Engineer: The site on our target, molybdenum cofactor biosynthesis protein MoaE from a Candidatus Bathyarchaeota archaeon, combines an exposed strand edge with greasy patches and charged helices. How does a 74-residue minibinder satisfy backbone hydrogen bonds, nonpolar surface and charge all at once?

The target is MGLPYLLEILKRNADFRKAGAVATFTGVVRGFTSEGKTVTKLEYQVYEEKALQSLEKIRADLLAMPGIVEVMIHHLIGSFSAGEEVVYVIVAGRSRADVFPVLERAIERLKLETPIWKKEYTIDDSYWVGERMRQTVER

The starting binder is MKLFETKEEFIEYLKKLDEVLDEKKANVFIGVLPGGFFIFYNKESKEANAKVSKSSSEEDKKLILEVLEEYKKQ

Predicted starting complex, target first:
Amino acid sequence: MGLPYLLEILKRNADFRKAGAVATFTGVVRGFTSEGKTVTKLEYQVYEEKALQSLEKIRADLLAMPGIVEVMIHHLIGSFSAGEEVVYVIVAGRSRADVFPVLERAIERLKLETPIWKKEYTIDDSYWVGERMRQTVER
Amino acid sequence: MKLFETKEEFIEYLKKLDEVLDEKKANVFIGVLPGGFFIFYNKESKEANAKVSKSSSEEDKKLILEVLEEYKKQ
């Protein structure tokens, strides 16, 4: 199951007839940090109840924006290697002018408002993304 | 406005979700699907929590709960 299947689900929705554009974001585990270190693993964690509440609020707000037909979010939780696809965000709407800004906002809000955290492992250390704390990882 | 036309379509979705979780060695999925269907699924416990928007019918809510219970027994 990947993006093509999620788009198939979207197209079955009766409201899709109102759409003239679909914009998608695929989150992929990066192979290297901005400092050039090799990424060996990415671990996601989630606080279920609050994450569901956040997704509900995010979708409701974005659907109220002009020309938006539907918002889909698909996020895997666990441990992943570089190159793996782990999150999809999909926005369907009337036109590209409507969907692109909303896709960017959806991704920003997902990152900032949803209690989904990622811990990045390199060959030398590990850390929660967005925190300055580092942990030494045994090889 | 229905996300899935039949119970079988929803079961097929859950089977595909299990396949991707197995393939990626992931334990949990969280997401939102068309029509405001919000799902949190833990493959290890086989526990699922689902929410639908307030605009969703009681028939849809009942179908979702029924399918999740049936699927959990597999």

Analyst: Every structure and binding effect here comes from prediction, not laboratory measurement. The binder's first strand pairs with the target's strand at I73, H75 and I77. Its first helix covers target M1, Y5 and I9, while its second and third strands face the target helix running from E48 to R59. Each variant mutates the parent, meaning the best binder so far.

Engineer: In which direction does Y13M/A26I/I30T push binding?

Analyst: Sharply downward, by prediction, with no reliable bound structure. In the parent, Y13 covers target M1, Y5 and I9, A26 touches target F80, and I30 sits against target A51, L52, L55 and I77. A polar threonine may suit that greasy patch poorly, though the three effects cannot be separated.

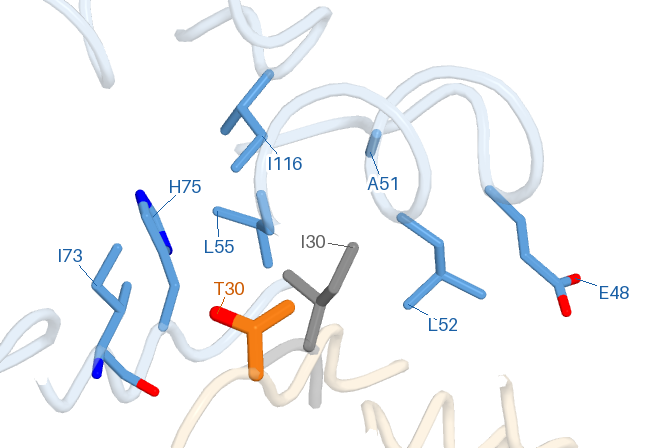
I30T overlaid on the parent's pose near target A51, L52 and L55, with the old side chain gray, the new one orange and target residues blue. The close-ups each come from a single predicted structure, whose polar contacts are dashed; the text goes by what most predictions agree on, which may be fewer bonds.

Engineer: How does N27D/S53D compare with the parent in affinity?

Analyst: It is predicted to outperform it, and becomes the parent. Position 27 keeps its backbone hydrogen bond to target I77. In a binder loop, S53 has no steady partner, whereas D53 forms a salt bridge with target R59, which binder V32 now also touches. That charge pairing plausibly helps, but neither mutation is tried alone.

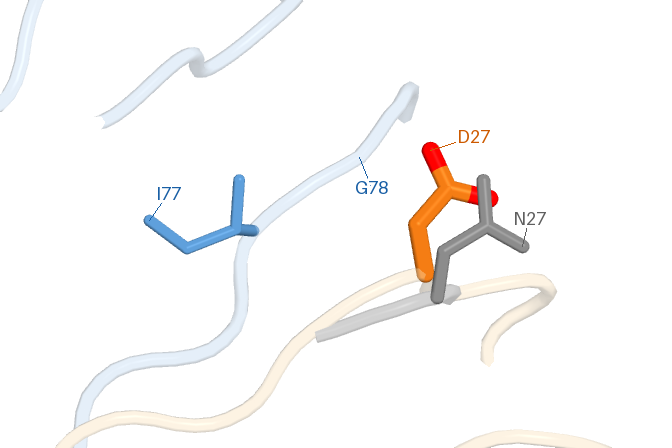
N27D beside target I77 and G78.

Engineer: How does D27T/P34D/G35P change affinity?

Analyst: It probably lowers it greatly; the model cannot place the binder with confidence. The parent's P34 nestles among target I9, L10, N13, E70 and M72, and G35's backbone bonds to E70. Aspartate would bring like charges together, while proline removes a backbone NH and restricts the turn.

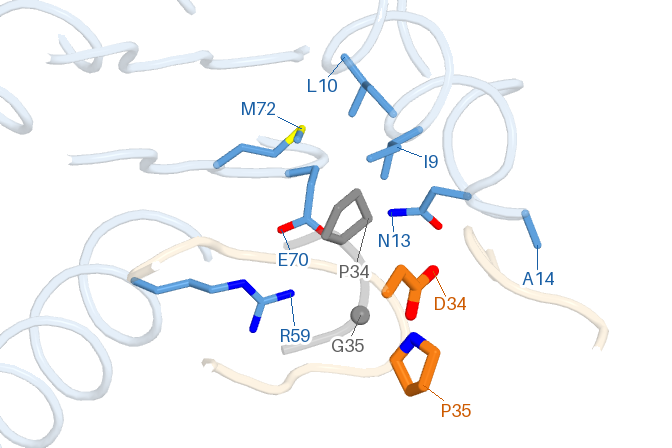
P34D/G35P overlaid on the parent's pose near target N13, E70 and M72.

Engineer: Would you expect Y13N/F29S/G36Q to loosen the binder's hold?

Analyst: Yes, considerably, and no dependable pose is predicted. Small polar groups replace the rings of Y13, over the target's first helix, and F29, against target H74. G36 only grazes target R59 and E70, but its flexibility may matter to the turn.

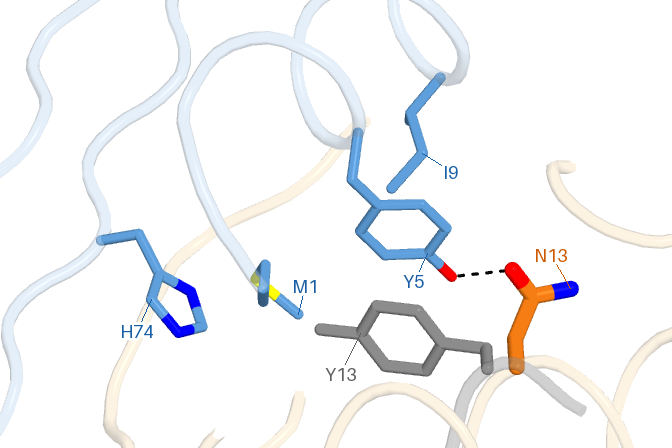
Y13N with target M1, Y5, I9 and H74.

Engineer: Would K16L/D27W/V28Y tighten or loosen the grip?

Analyst: Loosen it markedly, in the prediction, leaving the docking uncertain. The parent's K16 rests on target Y5, while D27 and V28 both make backbone bonds to target I77. Two large aromatics might crowd that end of the strand pairing.

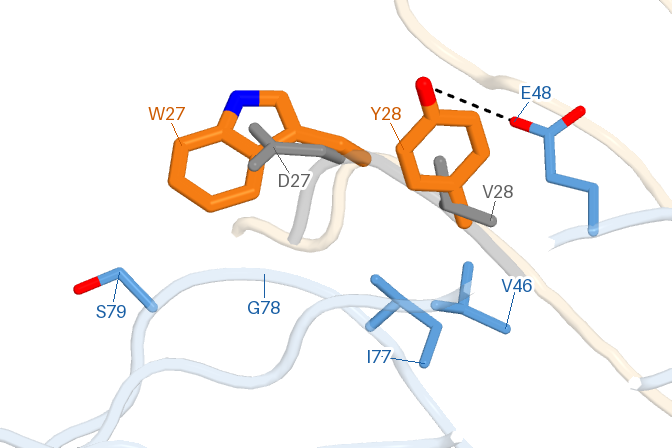
D27W/V28Y near target V46, I77 and G78.

Engineer: Does the binder bind better with K16E/L21N/F29R/V32M?

Analyst: No, it is predicted to bind far worse, without a trustworthy pose. V32 normally bonds to the backbone of target I73 and touches target R59 and M72; methionine is longer and less suited to strands. The charge reversal beside target Y5, arginine beside target H74 or loss of nonpolar L21 could equally contribute.

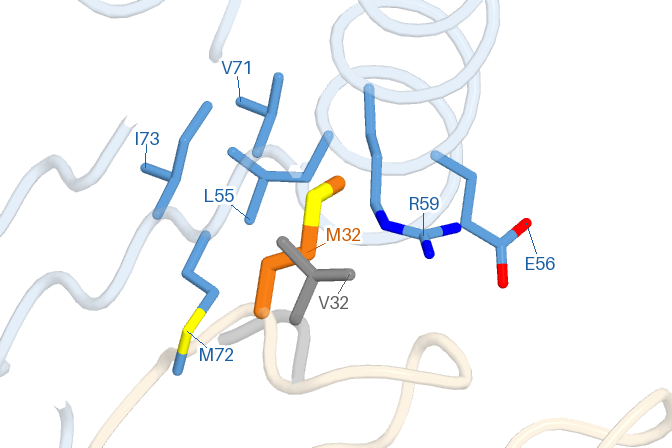
V32M among target L55, R59, M72 and I73.

Engineer: Which way does K24W/A26L/K51N push binding?

Analyst: Steeply downward, with no convincing complex modelled. The parent's K24 lies on target L76 and F80 and bonds to the backbone of target E85, and K51 pairs with target E56. Both charges disappear, and leucine may be too large where A26 meets F80.

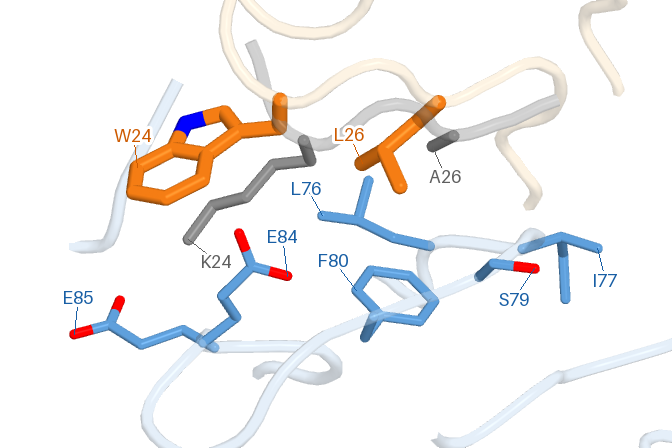
K24W/A26L near target L76, F80 and E85.

Engineer: How does K16T/L17F/K24R/F38L compare with the parent?

Analyst: Its predicted affinity falls far short, and its placement is unresolved. Arginine keeps position 24 positive, but K16's contact with target Y5, L17's with target M1 and F38's with target L55, E56 and R59 all face reshaping. No single culprit stands out.

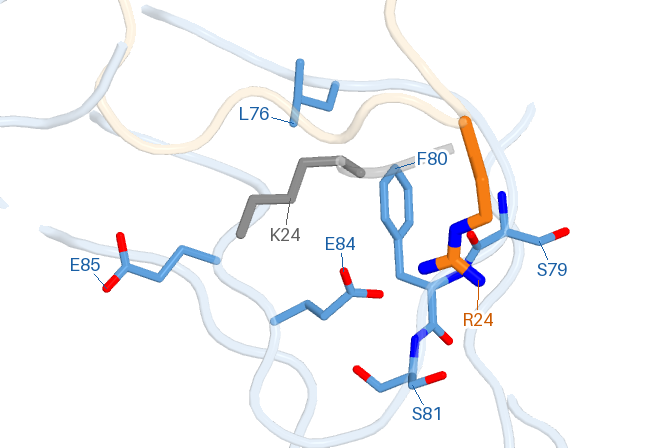
K24R overlaid on the parent's pose near target F80, E84 and E85.

Engineer: What does F29M/P34G/F38Y/D53N do to affinity?

Analyst: It probably reduces it severely; no credible pose emerges. Glycine removes the P34 ring that meets target I9 and M72, and asparagine removes the charge that pairs with target R59. Either could matter, as could losing F29's ring at target H74 or adding a hydroxyl to F38.

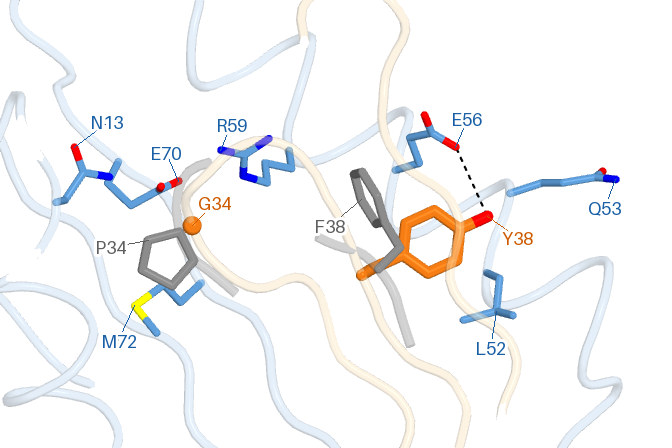
P34G/F38Y with target E56, R59, E70 and M72.

Engineer: Would you expect D27L/F29S/L33I to loosen the hold?

Analyst: Yes, the predicted loss is large, with no settled binding arrangement. All three lie on the pairing strand: D27 bonds to target I77, F29 covers target H74, and L33 brushes target E70 and M72. F29S has now appeared in two poor variants, so serine may be too small, though it is never isolated.

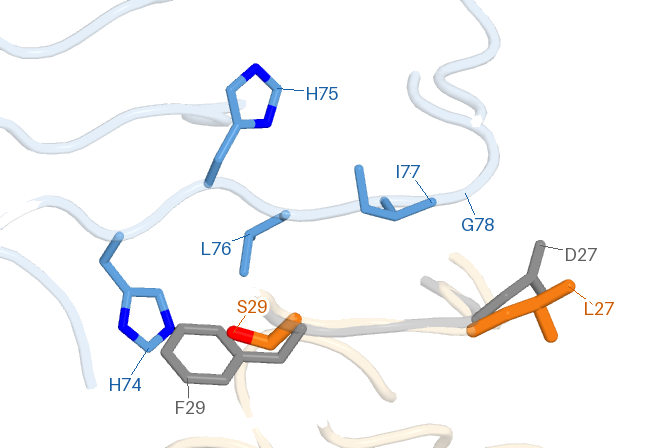
D27L/F29S along target H74, L76 and I77.

Engineer: Would L17A/F40A tighten or loosen the grip?

Analyst: Tighten it, according to the model, so both carry forward. A17 now scarcely reaches target M1, and A40 keeps target E48 and L52 but gives up V46. Binder Y13 gains a hydrogen bond to target H74 and K16 reaches M1, while I30 leaves target A51, L52 and L55. Less bulk may let the binder settle differently.

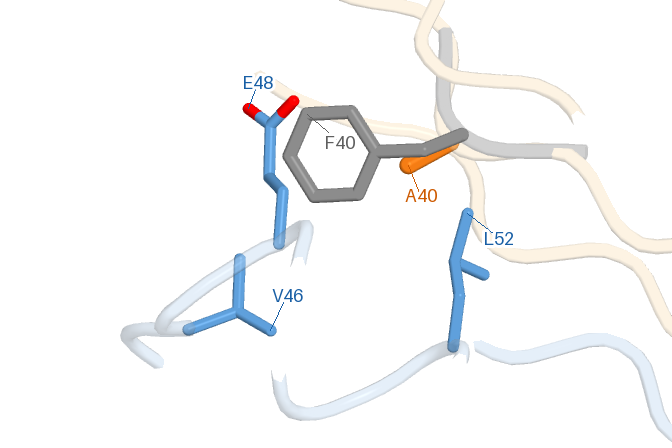
F40A facing target V46, E48 and L52.

Engineer: Is binding better with A17V/I30M/N49G?

Analyst: No, it is predicted to be about the same, and the parent stays. V17 regains target M1, and M30 adds target A51 and L52. G49 loses the hydrogen bond to target E48, which binder N42 picks up, and Y13's bond to target H74 goes. Gains and losses may cancel.

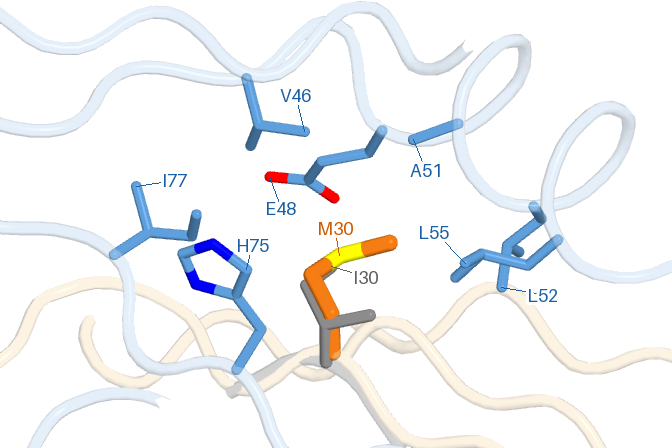
I30M among target V46, A51, L52 and I77.

Engineer: In which direction does F29E/I30L/E44D push binding?

Analyst: Downward, the model says. E29 trades F29's contact with target M1 for L76 and hydrogen-bonds to target H74. L30 keeps its backbone bond to target H75 and shifts from target V46 toward I116. Binder Y13 loses target Y5, and binder V28 loses target E48. Position 44 has no steady contact either way, so the cause is unclear.

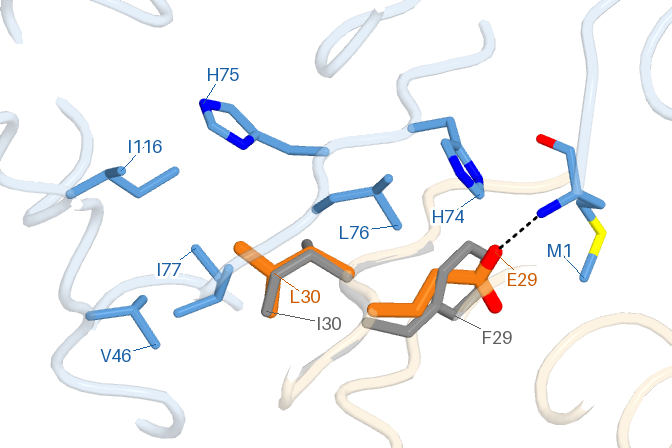
F29E/I30L with target H74, L76, I77 and I116.

Engineer: How does F10A/F29E/I30L compare with the parent?

Analyst: It falls far short in predicted affinity. E29 again bonds to target H74, and also to the backbone of target M1, while L30 again reaches target I116. Binder Y13 loses both target Y5 and H74. Position 10 makes no steady target contact, so any effect there is presumably indirect, perhaps through the binder's own packing.

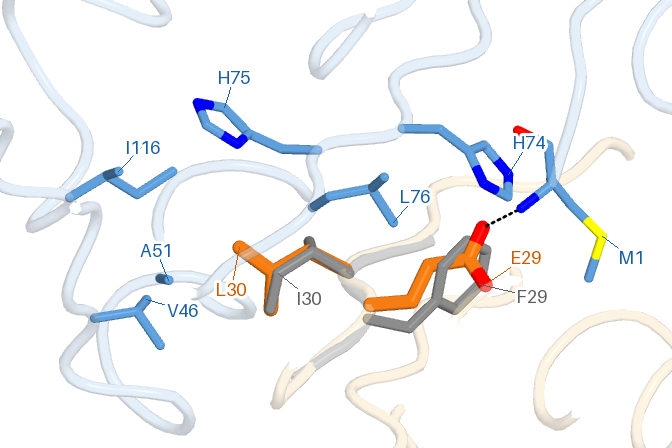
F29E/I30L with target M1, H74, H75 and I116.

Engineer: How does F29L/V32I/P34S/A40H change affinity?

Analyst: It probably lowers it a great deal, and the bound pose becomes uncertain. Isoleucine adds bulk where V32 meets target L55 and I73, as does histidine where A40 meets target E48 and L52. F29's ring leaves target H74, and P34 is again replaced in a variant that fares badly.

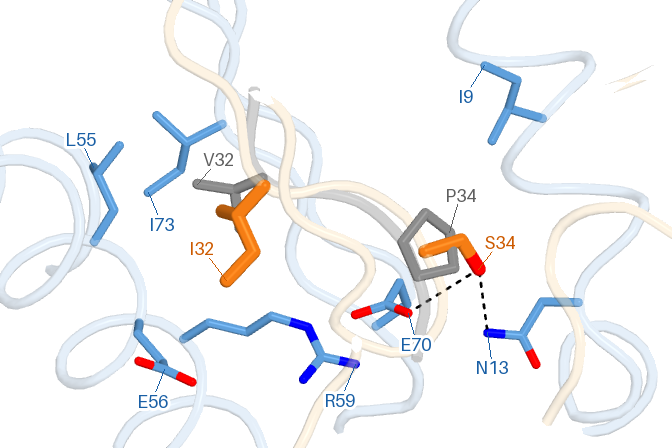
V32I/P34S near target N13, L55, E70 and I73.

Engineer: Would you expect E5K/F29E/I30L to loosen the hold?

Analyst: No, it is predicted to tighten it, making this the parent. E29 bonds to target H74 and touches L76, L30 reaches target I116, and binder Y13 loses target Y5 and H74, much as before. Residue 5 has no steady target contact. Lysine might improve overall charge balance, but the contacts do not explain why the same strand pair fares so differently here.

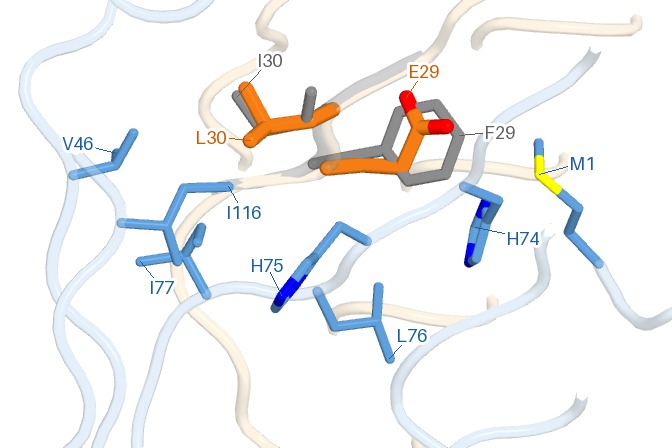
F29E/I30L beside target H74, H75, L76 and I116.

Engineer: Would F38H/A40Y tighten or loosen the grip?

Analyst: Loosen it substantially, by prediction, with no reliable docking. Histidine offers a smaller, more polar ring where F38 lies across target L55, E56 and R59. Tyrosine may crowd target E48 and L52, although the starting design accommodates phenylalanine at position 40.

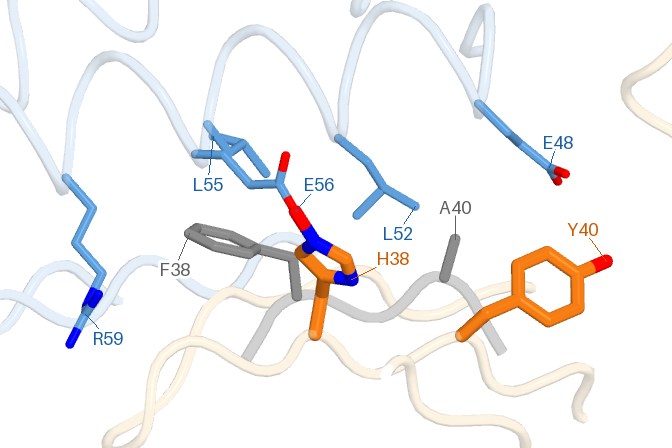
F38H/A40Y facing target E48, L52, L55 and R59.

Engineer: Does the binder do better with L21K/G35M/D53Q?

Analyst: No, its computed binding is much worse and its pose doubtful. In this parent, L21 only skims target L76, and D53 barely reaches target E56 and R59. G35 bonds through its backbone to target E70, and methionine may resist the turn shape this requires.

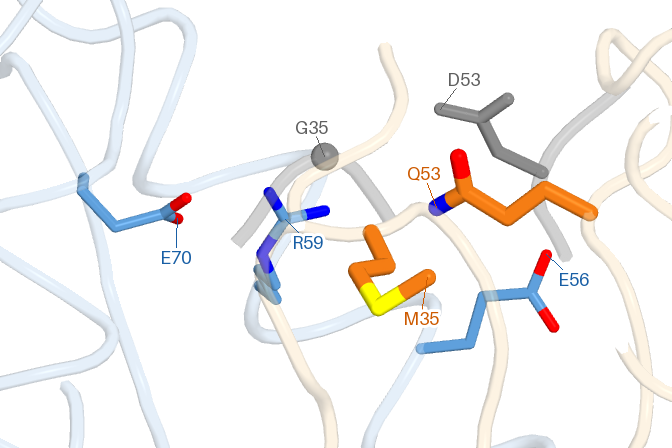
G35M/D53Q near target E56, R59 and E70.

Engineer: Which way does F10A/A17L/F37L/A50V push binding?

Analyst: Upward in the prediction, so all four are kept. The restored L17 rests on target M1 again, while A10, L37 and V50 make no steady target contact. Binder A26 gains target L76, L30 gains target V46, and K51 lies against target E56, though V20 leaves L76. Internal repacking may help. F10A and L17 have each been on both sides of a comparison, so context seems important.

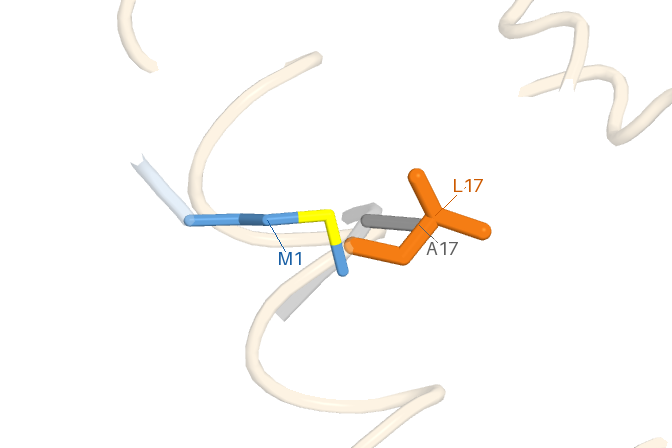
A17L beside target M1.

Engineer: Which design is best overall?

Analyst: That last variant, with a confidently modelled interface and far better predicted binding than the start. It carries E5K/F10A/N27D/F29E/I30L/F37L/F40A/A50V/S53D.

Its sequence is MKLFKTKEEAIEYLKKLDEVLDEKKADVELGVLPGGLFIAYNKESKEANVKVDKSSSEEDKKLILEVLEEYKKQ

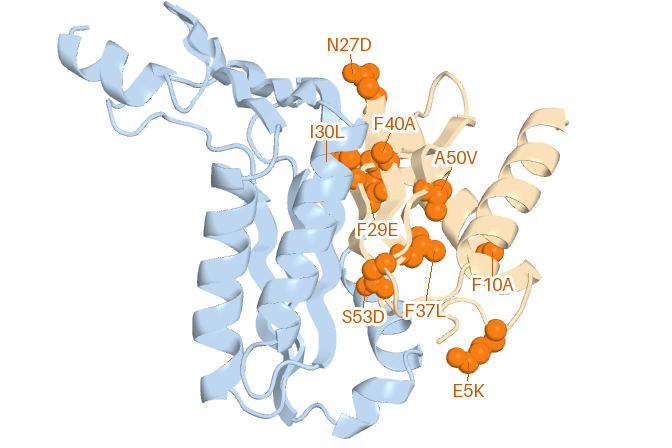
The final complex, with the target pale blue, the binder pale orange and side chains that differ from the start as orange spheres.

Engineer: What does this target want from a binder?

Analyst: The predictions favor a strand whose positions 27, 28, 30 and 32 pair by backbone with target I77, H75 and I73. They favor moderate nonpolar side chains at 28, 30 and 32, with P34 and G35 turning beside target E70. At 29, phenylalanine or, in some backgrounds, glutamate suits target H74.

On one flank, they favor binder Y13, K16 and L17 over the target's first helix, with K24 and a small A26 near target L76. On the other, they favor F38 against target L55, alanine at 40, and complementary charges: K51 for target E56 and D53 for target R59.

They disfavor variants that put bulky aromatics at 27 and 28, introduce small polar residues at 13, 29 or 30, replace P34, G35 or F38, or remove those charges. Because every variant combines mutations, these preferences are inferences, and positions away from the interface may shift the balance too.